Q: A valine on one of the target's strands meets the binder with both its backbone and its side chain. The target is a bacterial 14.7 kDa ribonuclease H-like protein, and the binder is a nanobody, numbered sequentially along its chain.

Target: MTLTIHIDGAARGNPGPAAFAAVFLQDGQLLLEEKQFVGKTTNNVAEYLALLHALRRAAQMGARRLHIFSDSELLVRQMTGVYQVRDPKLRQLYEQAQELVRQFEEVRLTHVPRKQNRQADKLCNQALDEAERLGLTDHHPS

Starting nanobody: QVQLVESGGGLVQVGGSLRLSCVVSGSLFSVLEAGWYRQAPGKRREMVADIGDDGDTDYAGSVKGRFTISRDNAKKTSYLQMNNVKPEDTGVYYCRLGAPNLYWGQGTQVTVSS

The two are predicted to dock like this:
Amino acid sequence: MTLTIHIDGAARGNPGPAAFAAVFLQDGQLLLEEKQFVGKTTNNVAEYLALLHALRRAAQMGARRLHIFSDSELLVRQMTGVYQVRDPKLRQLYEQAQELVRQFEEVRLTHVPRKQNRQADKLCNQALDEAERLGLTDHHPS
Amino acid sequence: QVQLVESGGGLVQVGGSLRLSCVVSGSLFSVLEAGWYRQAPGKRREMVADIGDDGDTDYAGSVKGRFTISRDNAKKTSYLQMNNVKPEDTGVYYCRLGAPNLYWGQGTQVTVSS
Repeated sequence: MTLTIHIDGAARGNPGPAAFAAVFLQDGQLLLEEKQFVGKTTNNVAEYLALLHALRRAAQMGARRLHIFSDSELLVRQMTGVYQVRDPKLRQLYEQAQELVRQFEEVRLTHVPRKQNRQADKLCNQALDEAERLGLTDHHPS
Repeated sequence: QVQLVESGGGLVQVGGSLRLSCVVSGSLFSVLEAGWYRQAPGKRREMVADIGDDGDTDYAGSVKGRFTISRDNAKKTSYLQMNNVKPEDTGVYYCRLGAPNLYWGQGTQVTVSS
């Protein structure tokens, strides 16, 4: 089983209310769309949480080969060994992601412009809008 | 795989003190907000205290000045120090990691007696 996955992570503030999204396709057909508000964190952490979620979900779906698209150049370059991971918080997420990647026959990570990642971006914004509407984005929800 | 295990609950006299601990497995503890909620019998679960990964804290008005939340990222543990406890503090205390609908512990009972 081969999956195409578009991921996105977003924060409103750095740090601020954050969410991730993942869109799963097989042979051009939509299989699953997921979004999750995660609370207060940074944009880069949210991007890595999206990747970790996508890898774990893909394993649960029985996928062996993945092509993952992200609009985070930092995440893609760190995961492909082009950039060092210096931030201790990102390094621990990076190490988890690398461990999960080794469980697949193949994982390709490709950077794309935001315009080519619109559905994942839309799902992130939906999760953040919903969290705000429900009062989940403040420290003292009414 | 994230698991949260509360400990330190039990019986405490009015005006007494109790310290709750929440040990978190996995690597997400240091990157997410931690918190404590409680649920009294017949009531909804309510926020008690939150602490950001940067150490910034927030408290429910009913516990401000009496309870203190802290975290130790090296031990993957959050703590709730409960001082000057009142009968209305009785309930099941749940630790939380991340957004309120993301990760929860199983809960630990706190009973305040006169």

Where does that valine fit in?

A: It is target Val38, which pairs backbones with the binder's CDR3 loop, while CDR1 lies against nearby helices. All structures and outcomes here come from computer prediction, not measurement. Each step is compared with the parent, the best design so far.

Q: The first step changes aspartate 53 to tryptophan in CDR2 and asparagine 101 to serine in CDR3. Asp53 forms a salt bridge with target Lys89, and Asn101 grazes target Gln36 and Phe37. Is that a predicted gain or loss for binding?

A: A loss, with no reliable placement of the binder. Tryptophan cannot form the salt bridge, but either change could be responsible.

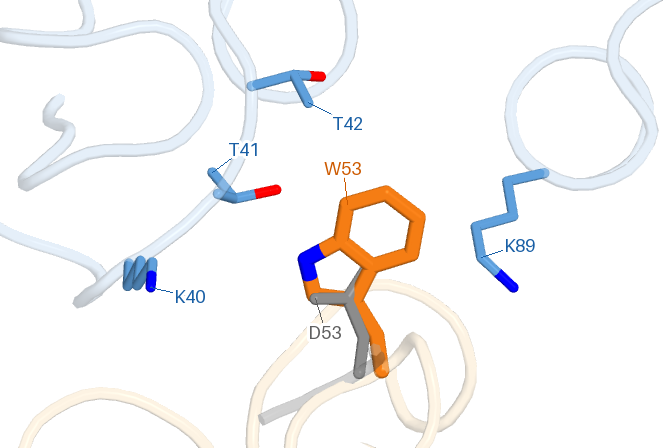
Aspartate 53 to tryptophan near target Lys40 and Lys89, with the old side chain gray, the new one orange and target residues blue. Each close-up shows one of several predicted models, with close polar atoms joined by dashes; some don't hold up in repeat predictions, and the text doesn't count them.

Q: Next come valine 31 to asparagine and asparagine 101 to lysine. Val31, in CDR1, rests against target Val45, Lys89 and Leu93, and its backbone hydrogen-bonds to target Thr41. Does the pair improve predicted binding, or is it a liability?

A: It's a liability, and the binder's position becomes uncertain. A polar amide probably suits that greasy patch poorly, though the lysine may also contribute.

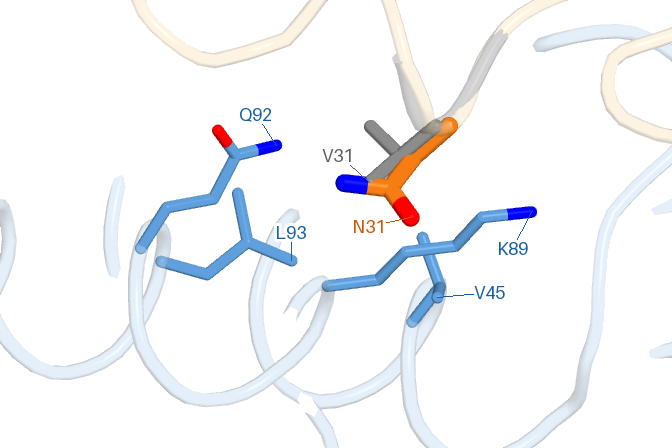
Valine 31 to asparagine, overlaid on the parent's pose, beside target Val45, Lys89 and Leu93.

Q: Any predicted benefit from aspartate 58 to serine with glycine 98 to tryptophan? Asp58, in CDR2, lies against target His140 and hydrogen-bonds to it; Gly98, in CDR3, brushes target Val38.

A: None. It's a liability, with no dependable binding geometry. Tryptophan may crowd the strand, but its effect can't be separated from the serine's.

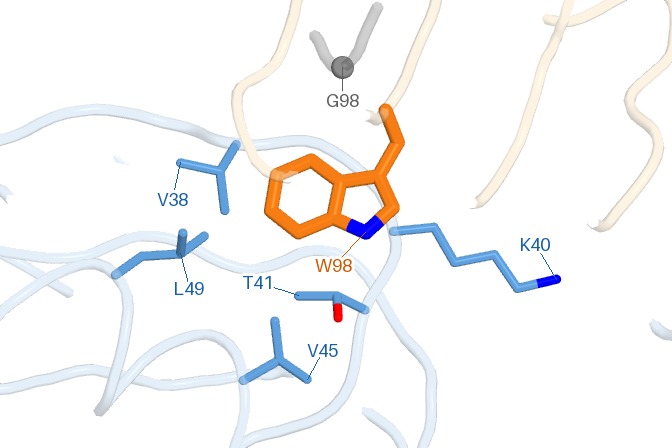
Glycine 98 to tryptophan near target Val38, Val45 and Leu49.

Q: What's the predicted outcome of serine 27 to tyrosine with aspartate 58 to lysine? Ser27, in CDR1, hydrogen-bonds to target Gln92 and Gln96, and Asp58 still meets target His140.

A: A large improvement, and both changes enter the parent. Tyr27 lies against target Leu52 and Gln96, while Lys58 touches His140 without the hydrogen bond. The ring plausibly covers more helix surface than serine can, though the credit belongs to the pair.

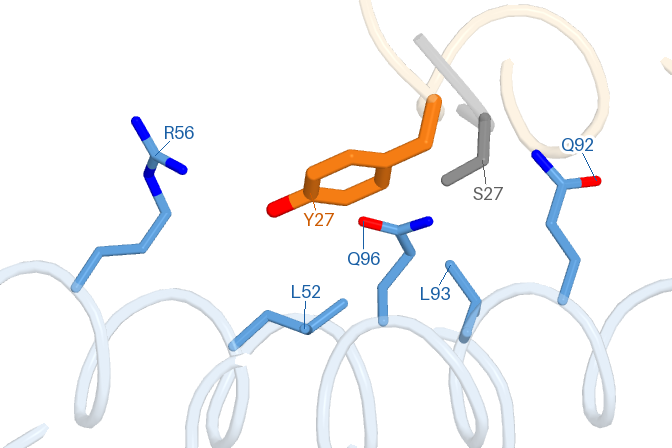
Serine 27 to tyrosine among target Leu52, Gln92 and Gln96.

Q: Would tyrosine 27 to asparagine with asparagine 101 to leucine be a gain or a loss? Tyr27 has those helix contacts, and Asn101 skims target Gln36, Phe37 and Leu136.

A: A large predicted loss, leaving no credible pose. Removing the ring and removing a polar group beside the strand could each hurt.

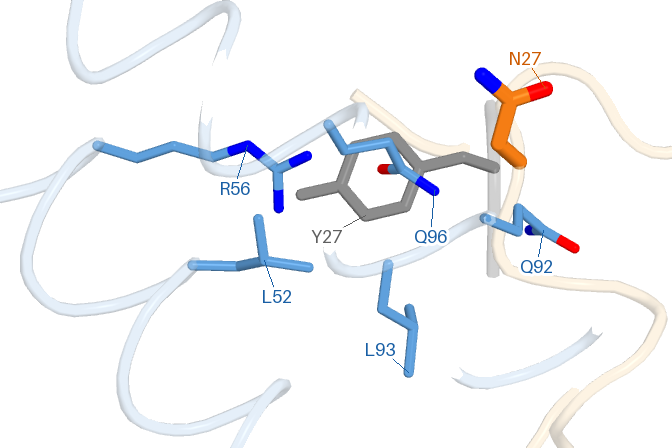
Tyrosine 27 to asparagine near target Leu52 and Gln96.

Q: Leu102, in CDR3, sits against target Gln36 and Val38. Does leucine 102 to isoleucine improve binding, or is it a liability?

A: It's a predicted liability. Isoleucine touches the same residues, and binder Asp53 gains packing against target Lys89, so the contacts don't explain it. Branching next to the backbone may fit less well here.

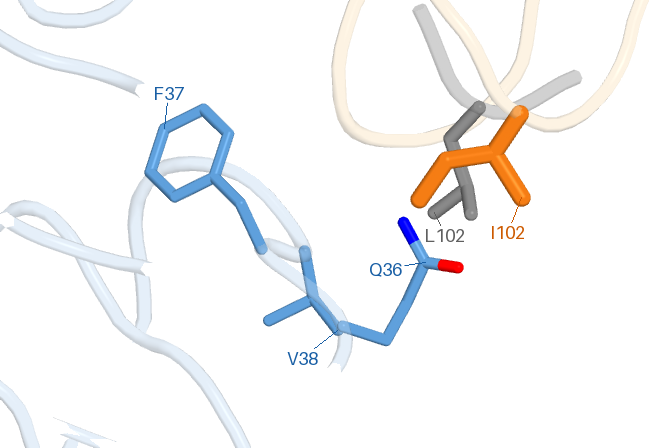
Leucine 102 to isoleucine beside target Gln36, Phe37 and Val38.

Q: Any binding benefit from glycine 98 to proline, where the binder just reaches target Val38?

A: None. It's a major predicted liability, and no trustworthy pose emerges. Proline restricts the backbone and tryptophan is bulky, so this spot may need glycine's flexibility and small size.

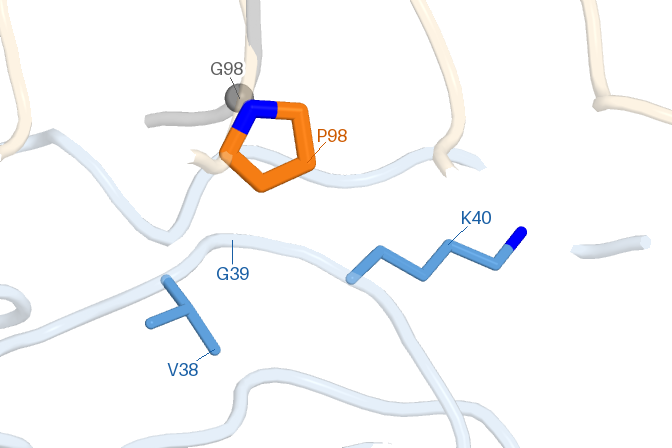
Glycine 98 to proline near target Val38, Gly39 and Lys40.

Q: What's the outcome of tyrosine 27 to phenylalanine with glutamate 33 to methionine? Tyr27 rests on target Leu52 and Gln96; Glu33, also in CDR1, lightly touches target Gly39 and Lys40.

A: A large reduction in predicted binding, with the placement unresolved. The ring survives, so the missing hydroxyl, the replacement of glutamate, or both may matter.

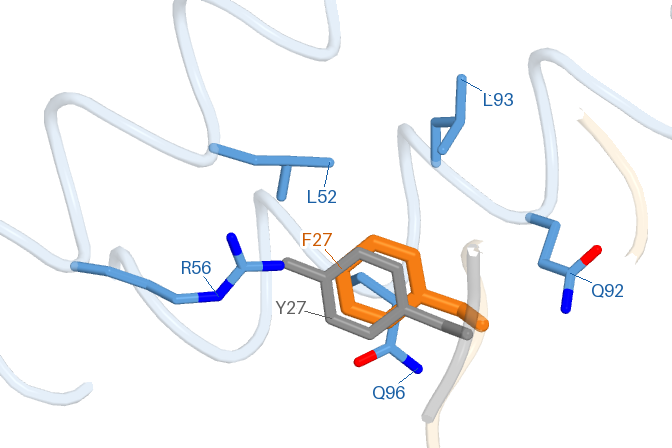
Tyrosine 27 to phenylalanine near target Leu52, Gln92 and Gln96.

Q: Ser30, in CDR1, hydrogen-bonds to target Gln92. Would serine 30 to alanine be a predicted gain or loss?

A: Neither one, so the parent stays. Alanine only brushes target Lys89 and Gln92, suggesting that the serine's bond contributes little.

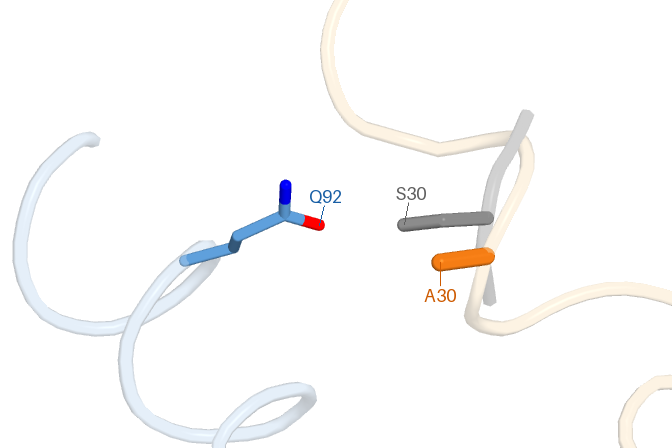
Serine 30 to alanine beside target Gln92.

Q: Leu28, in CDR1, makes glancing contact with target Leu49. Does leucine 28 to glutamate improve binding, or is it a liability?

A: It improves predicted binding and is carried forward. Glu28 lies along target Leu49 and Leu52 and forms a salt bridge with target Arg56. Its carbon stem probably suits the leucines while its charged tip complements the arginine. Binder Tyr27 also gains a backbone hydrogen bond to target Gln96, and binder Asn101 gains hydrogen bonds to target Gln36.

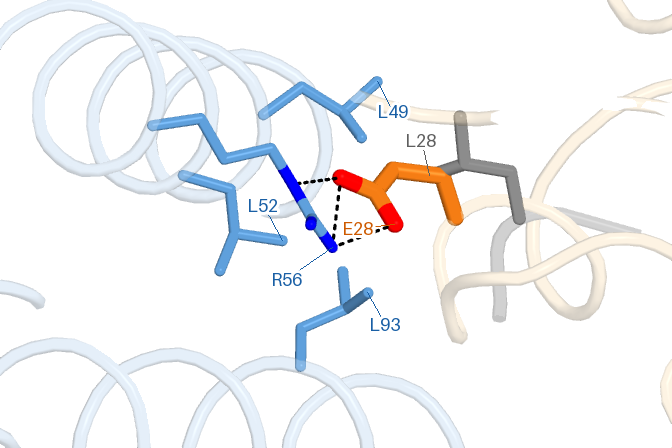
Leucine 28 to glutamate among target Leu49, Leu52 and Arg56.

Q: Any benefit from glycine 98 to proline with asparagine 101 to arginine? Gly98 still grazes target Val38, and Asn101 now bonds to target Gln36.

A: None. Predicted binding falls sharply, with no convincing pose. Proline alone did that to the previous parent, so this says little about arginine.

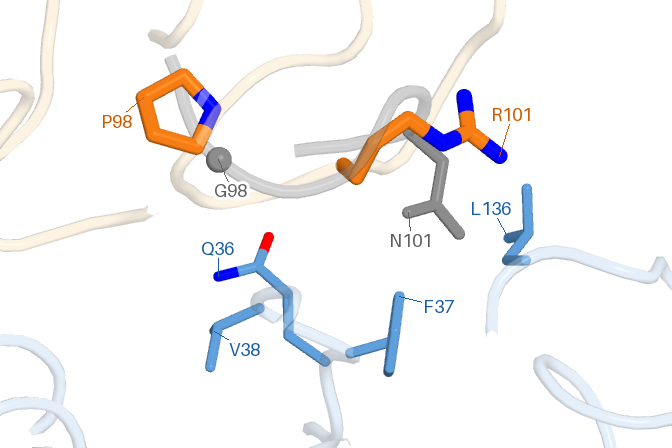
Asparagine 101 to arginine with glycine 98 to proline, near target Gln36, Val38 and Leu136.

Q: What's the outcome of tyrosine 27 to leucine with leucine 102 to isoleucine? Tyr27 now lies against target Gln92 and Gln96, and Leu102 against target Gln36 and Val38.

A: A large predicted reduction, and the binder has no settled position. Isoleucine was already unfavorable alone, and losing the tyrosine may add to that.

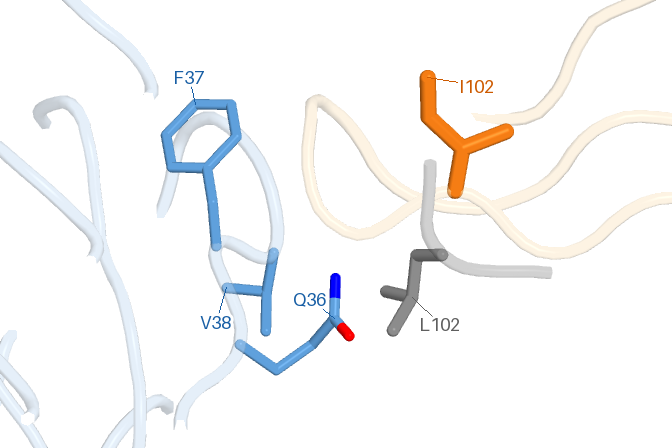
Leucine 102 to isoleucine, overlaid on the parent's pose, beside target Gln36 and Val38.

Q: Would serine 30 to asparagine with leucine 102 to tyrosine be a gain or a loss? Ser30 bonds to target Gln92, and Leu102 has those same strand contacts.

A: A predicted gain, and both join the parent. Asn30 keeps the bond, Tyr102 extends its contacts to target Phe20, and binder Leu32 now meets target Val38. A broad ring may cover the strands better, although neither change is tested alone.

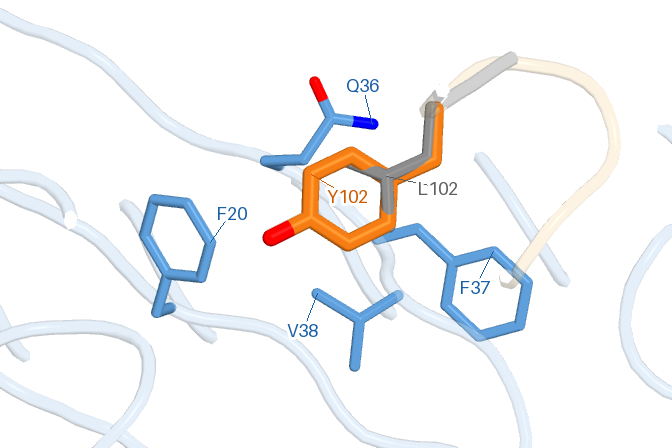
Leucine 102 to tyrosine near target Phe20, Gln36 and Val38.

Q: Does alanine 34 to valine with aspartate 53 to glutamine improve predicted binding, or is it a liability? Ala34, in CDR1, has no consistent target contact; Asp53 holds target Lys89 by a salt bridge and a backbone hydrogen bond.

A: Neither; it's neutral, and the parent stands. Val34 makes no lasting contact, Gln53 bonds instead to the backbone of target Lys40, and binder Glu28 gains a hydrogen bond to target Gln96. These may offset the lost salt bridge.

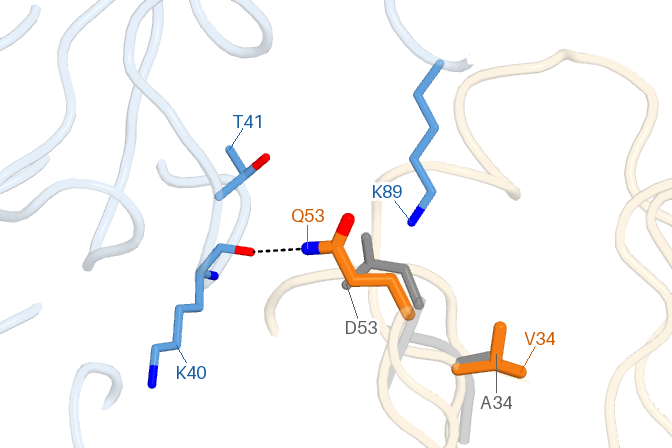
Aspartate 53 to glutamine with alanine 34 to valine, shown with target Lys40, Thr41 and Lys89.

Q: Any benefit from alanine 99 to glycine? Ala99, in CDR3, touches target Phe37 and Val38 and pairs its backbone with that of Val38.

A: No predicted benefit, no harm, and alanine stays. Glycine loses the packing but keeps the backbone bond, which probably matters more.

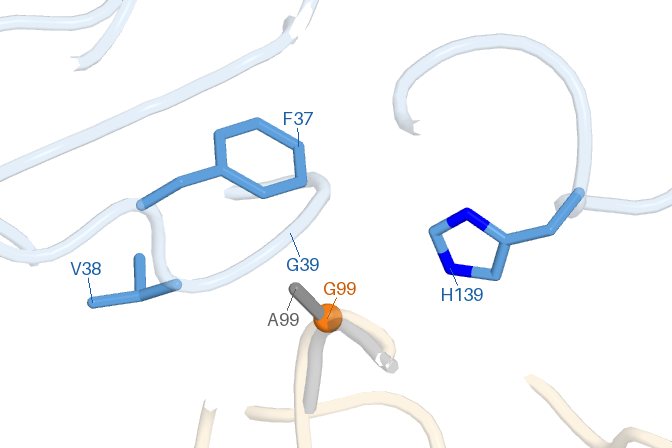
Alanine 99 to glycine beside target Phe37 and Val38.

Q: What's the outcome of alanine 34 to valine alone, given that alanine has no regular contact with the target?

A: No meaningful shift in predicted binding, and it isn't kept. Valine has no regular contact either. This suggests the earlier glutamine at binder position 53 was also roughly neutral.

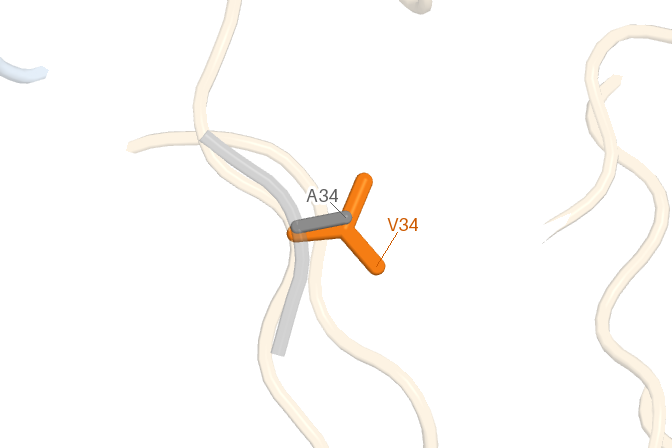
Alanine 34 to valine, with no target residue near enough to draw.

Q: Arg96, in CDR3, also lacks a persistent target contact. Would arginine 96 to serine be a gain or a loss?

A: A large predicted loss. Serine makes no stable contact itself, but binder Ala99 loses its backbone bond to target Val38 and its packing on Phe37, and binder Asp53 loses its backbone bond to target Lys89. Arginine may hold CDR3 in the shape that meets the strand.

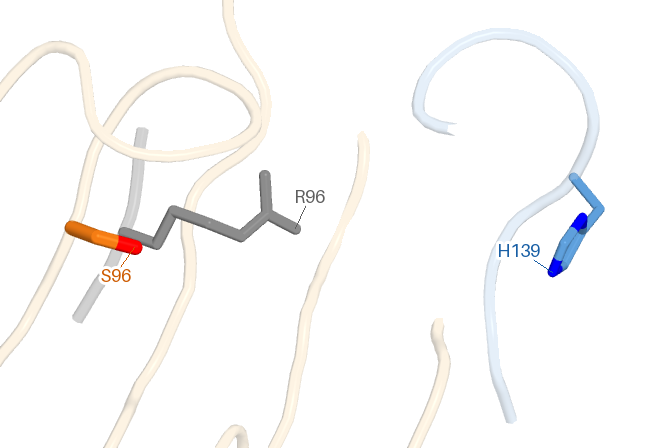
Arginine 96 to serine near target His139.

Q: Which design is best overall?

A: The one carrying Tyr27, Glu28, Asn30, Lys58 and Tyr102. Its interface is confidently modelled, and its predicted binding is far better than the starting nanobody's.

Final nanobody: QVQLVESGGGLVQVGGSLRLSCVVSGYEFNVLEAGWYRQAPGKRREMVADIGDDGDTKYAGSVKGRFTISRDNAKKTSYLQMNNVKPEDTGVYYCRLGAPNYYWGQGTQVTVSS

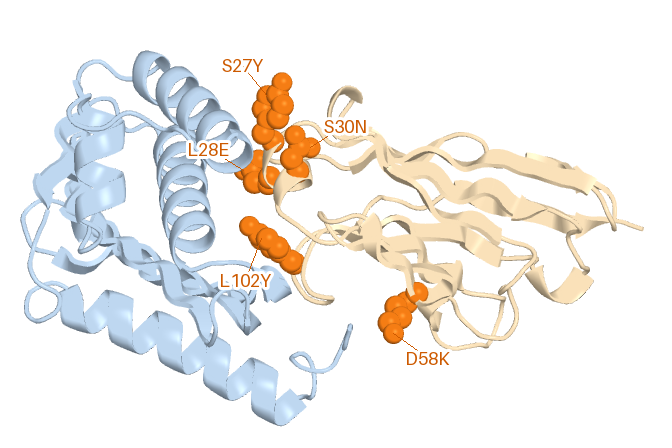
The whole final complex, with the target pale blue, the binder pale orange and side chains that differ from the start as orange spheres.

Q: What does this target want from a binder?

A: Along the helices, the predictions favor binder Glu28, whose stem meets target Leu49 and Leu52 and whose charge pairs with Arg56. They also favor tyrosine at binder position 27 against target Gln92 and Gln96, and a hydrophobic residue such as Val31 against target Val45 and Leu93, though that evidence comes from paired changes.

Along the strands, they favor a small residue at binder position 99 pairing backbones with target Val38, Asn101 bonding to target Gln36, and Tyr102 reaching target Phe20, the last two again known only from paired changes. Binder Gly98 and Arg96 appear to support that arrangement despite little direct contact.

Binder positions 30 and 34 tolerate the modest swaps tried, and position 53 seems to accept either aspartate or glutamine. The predictions argue most directly against proline at 98, isoleucine at 102 and serine at 96, and more tentatively against tryptophan at 53 or 98.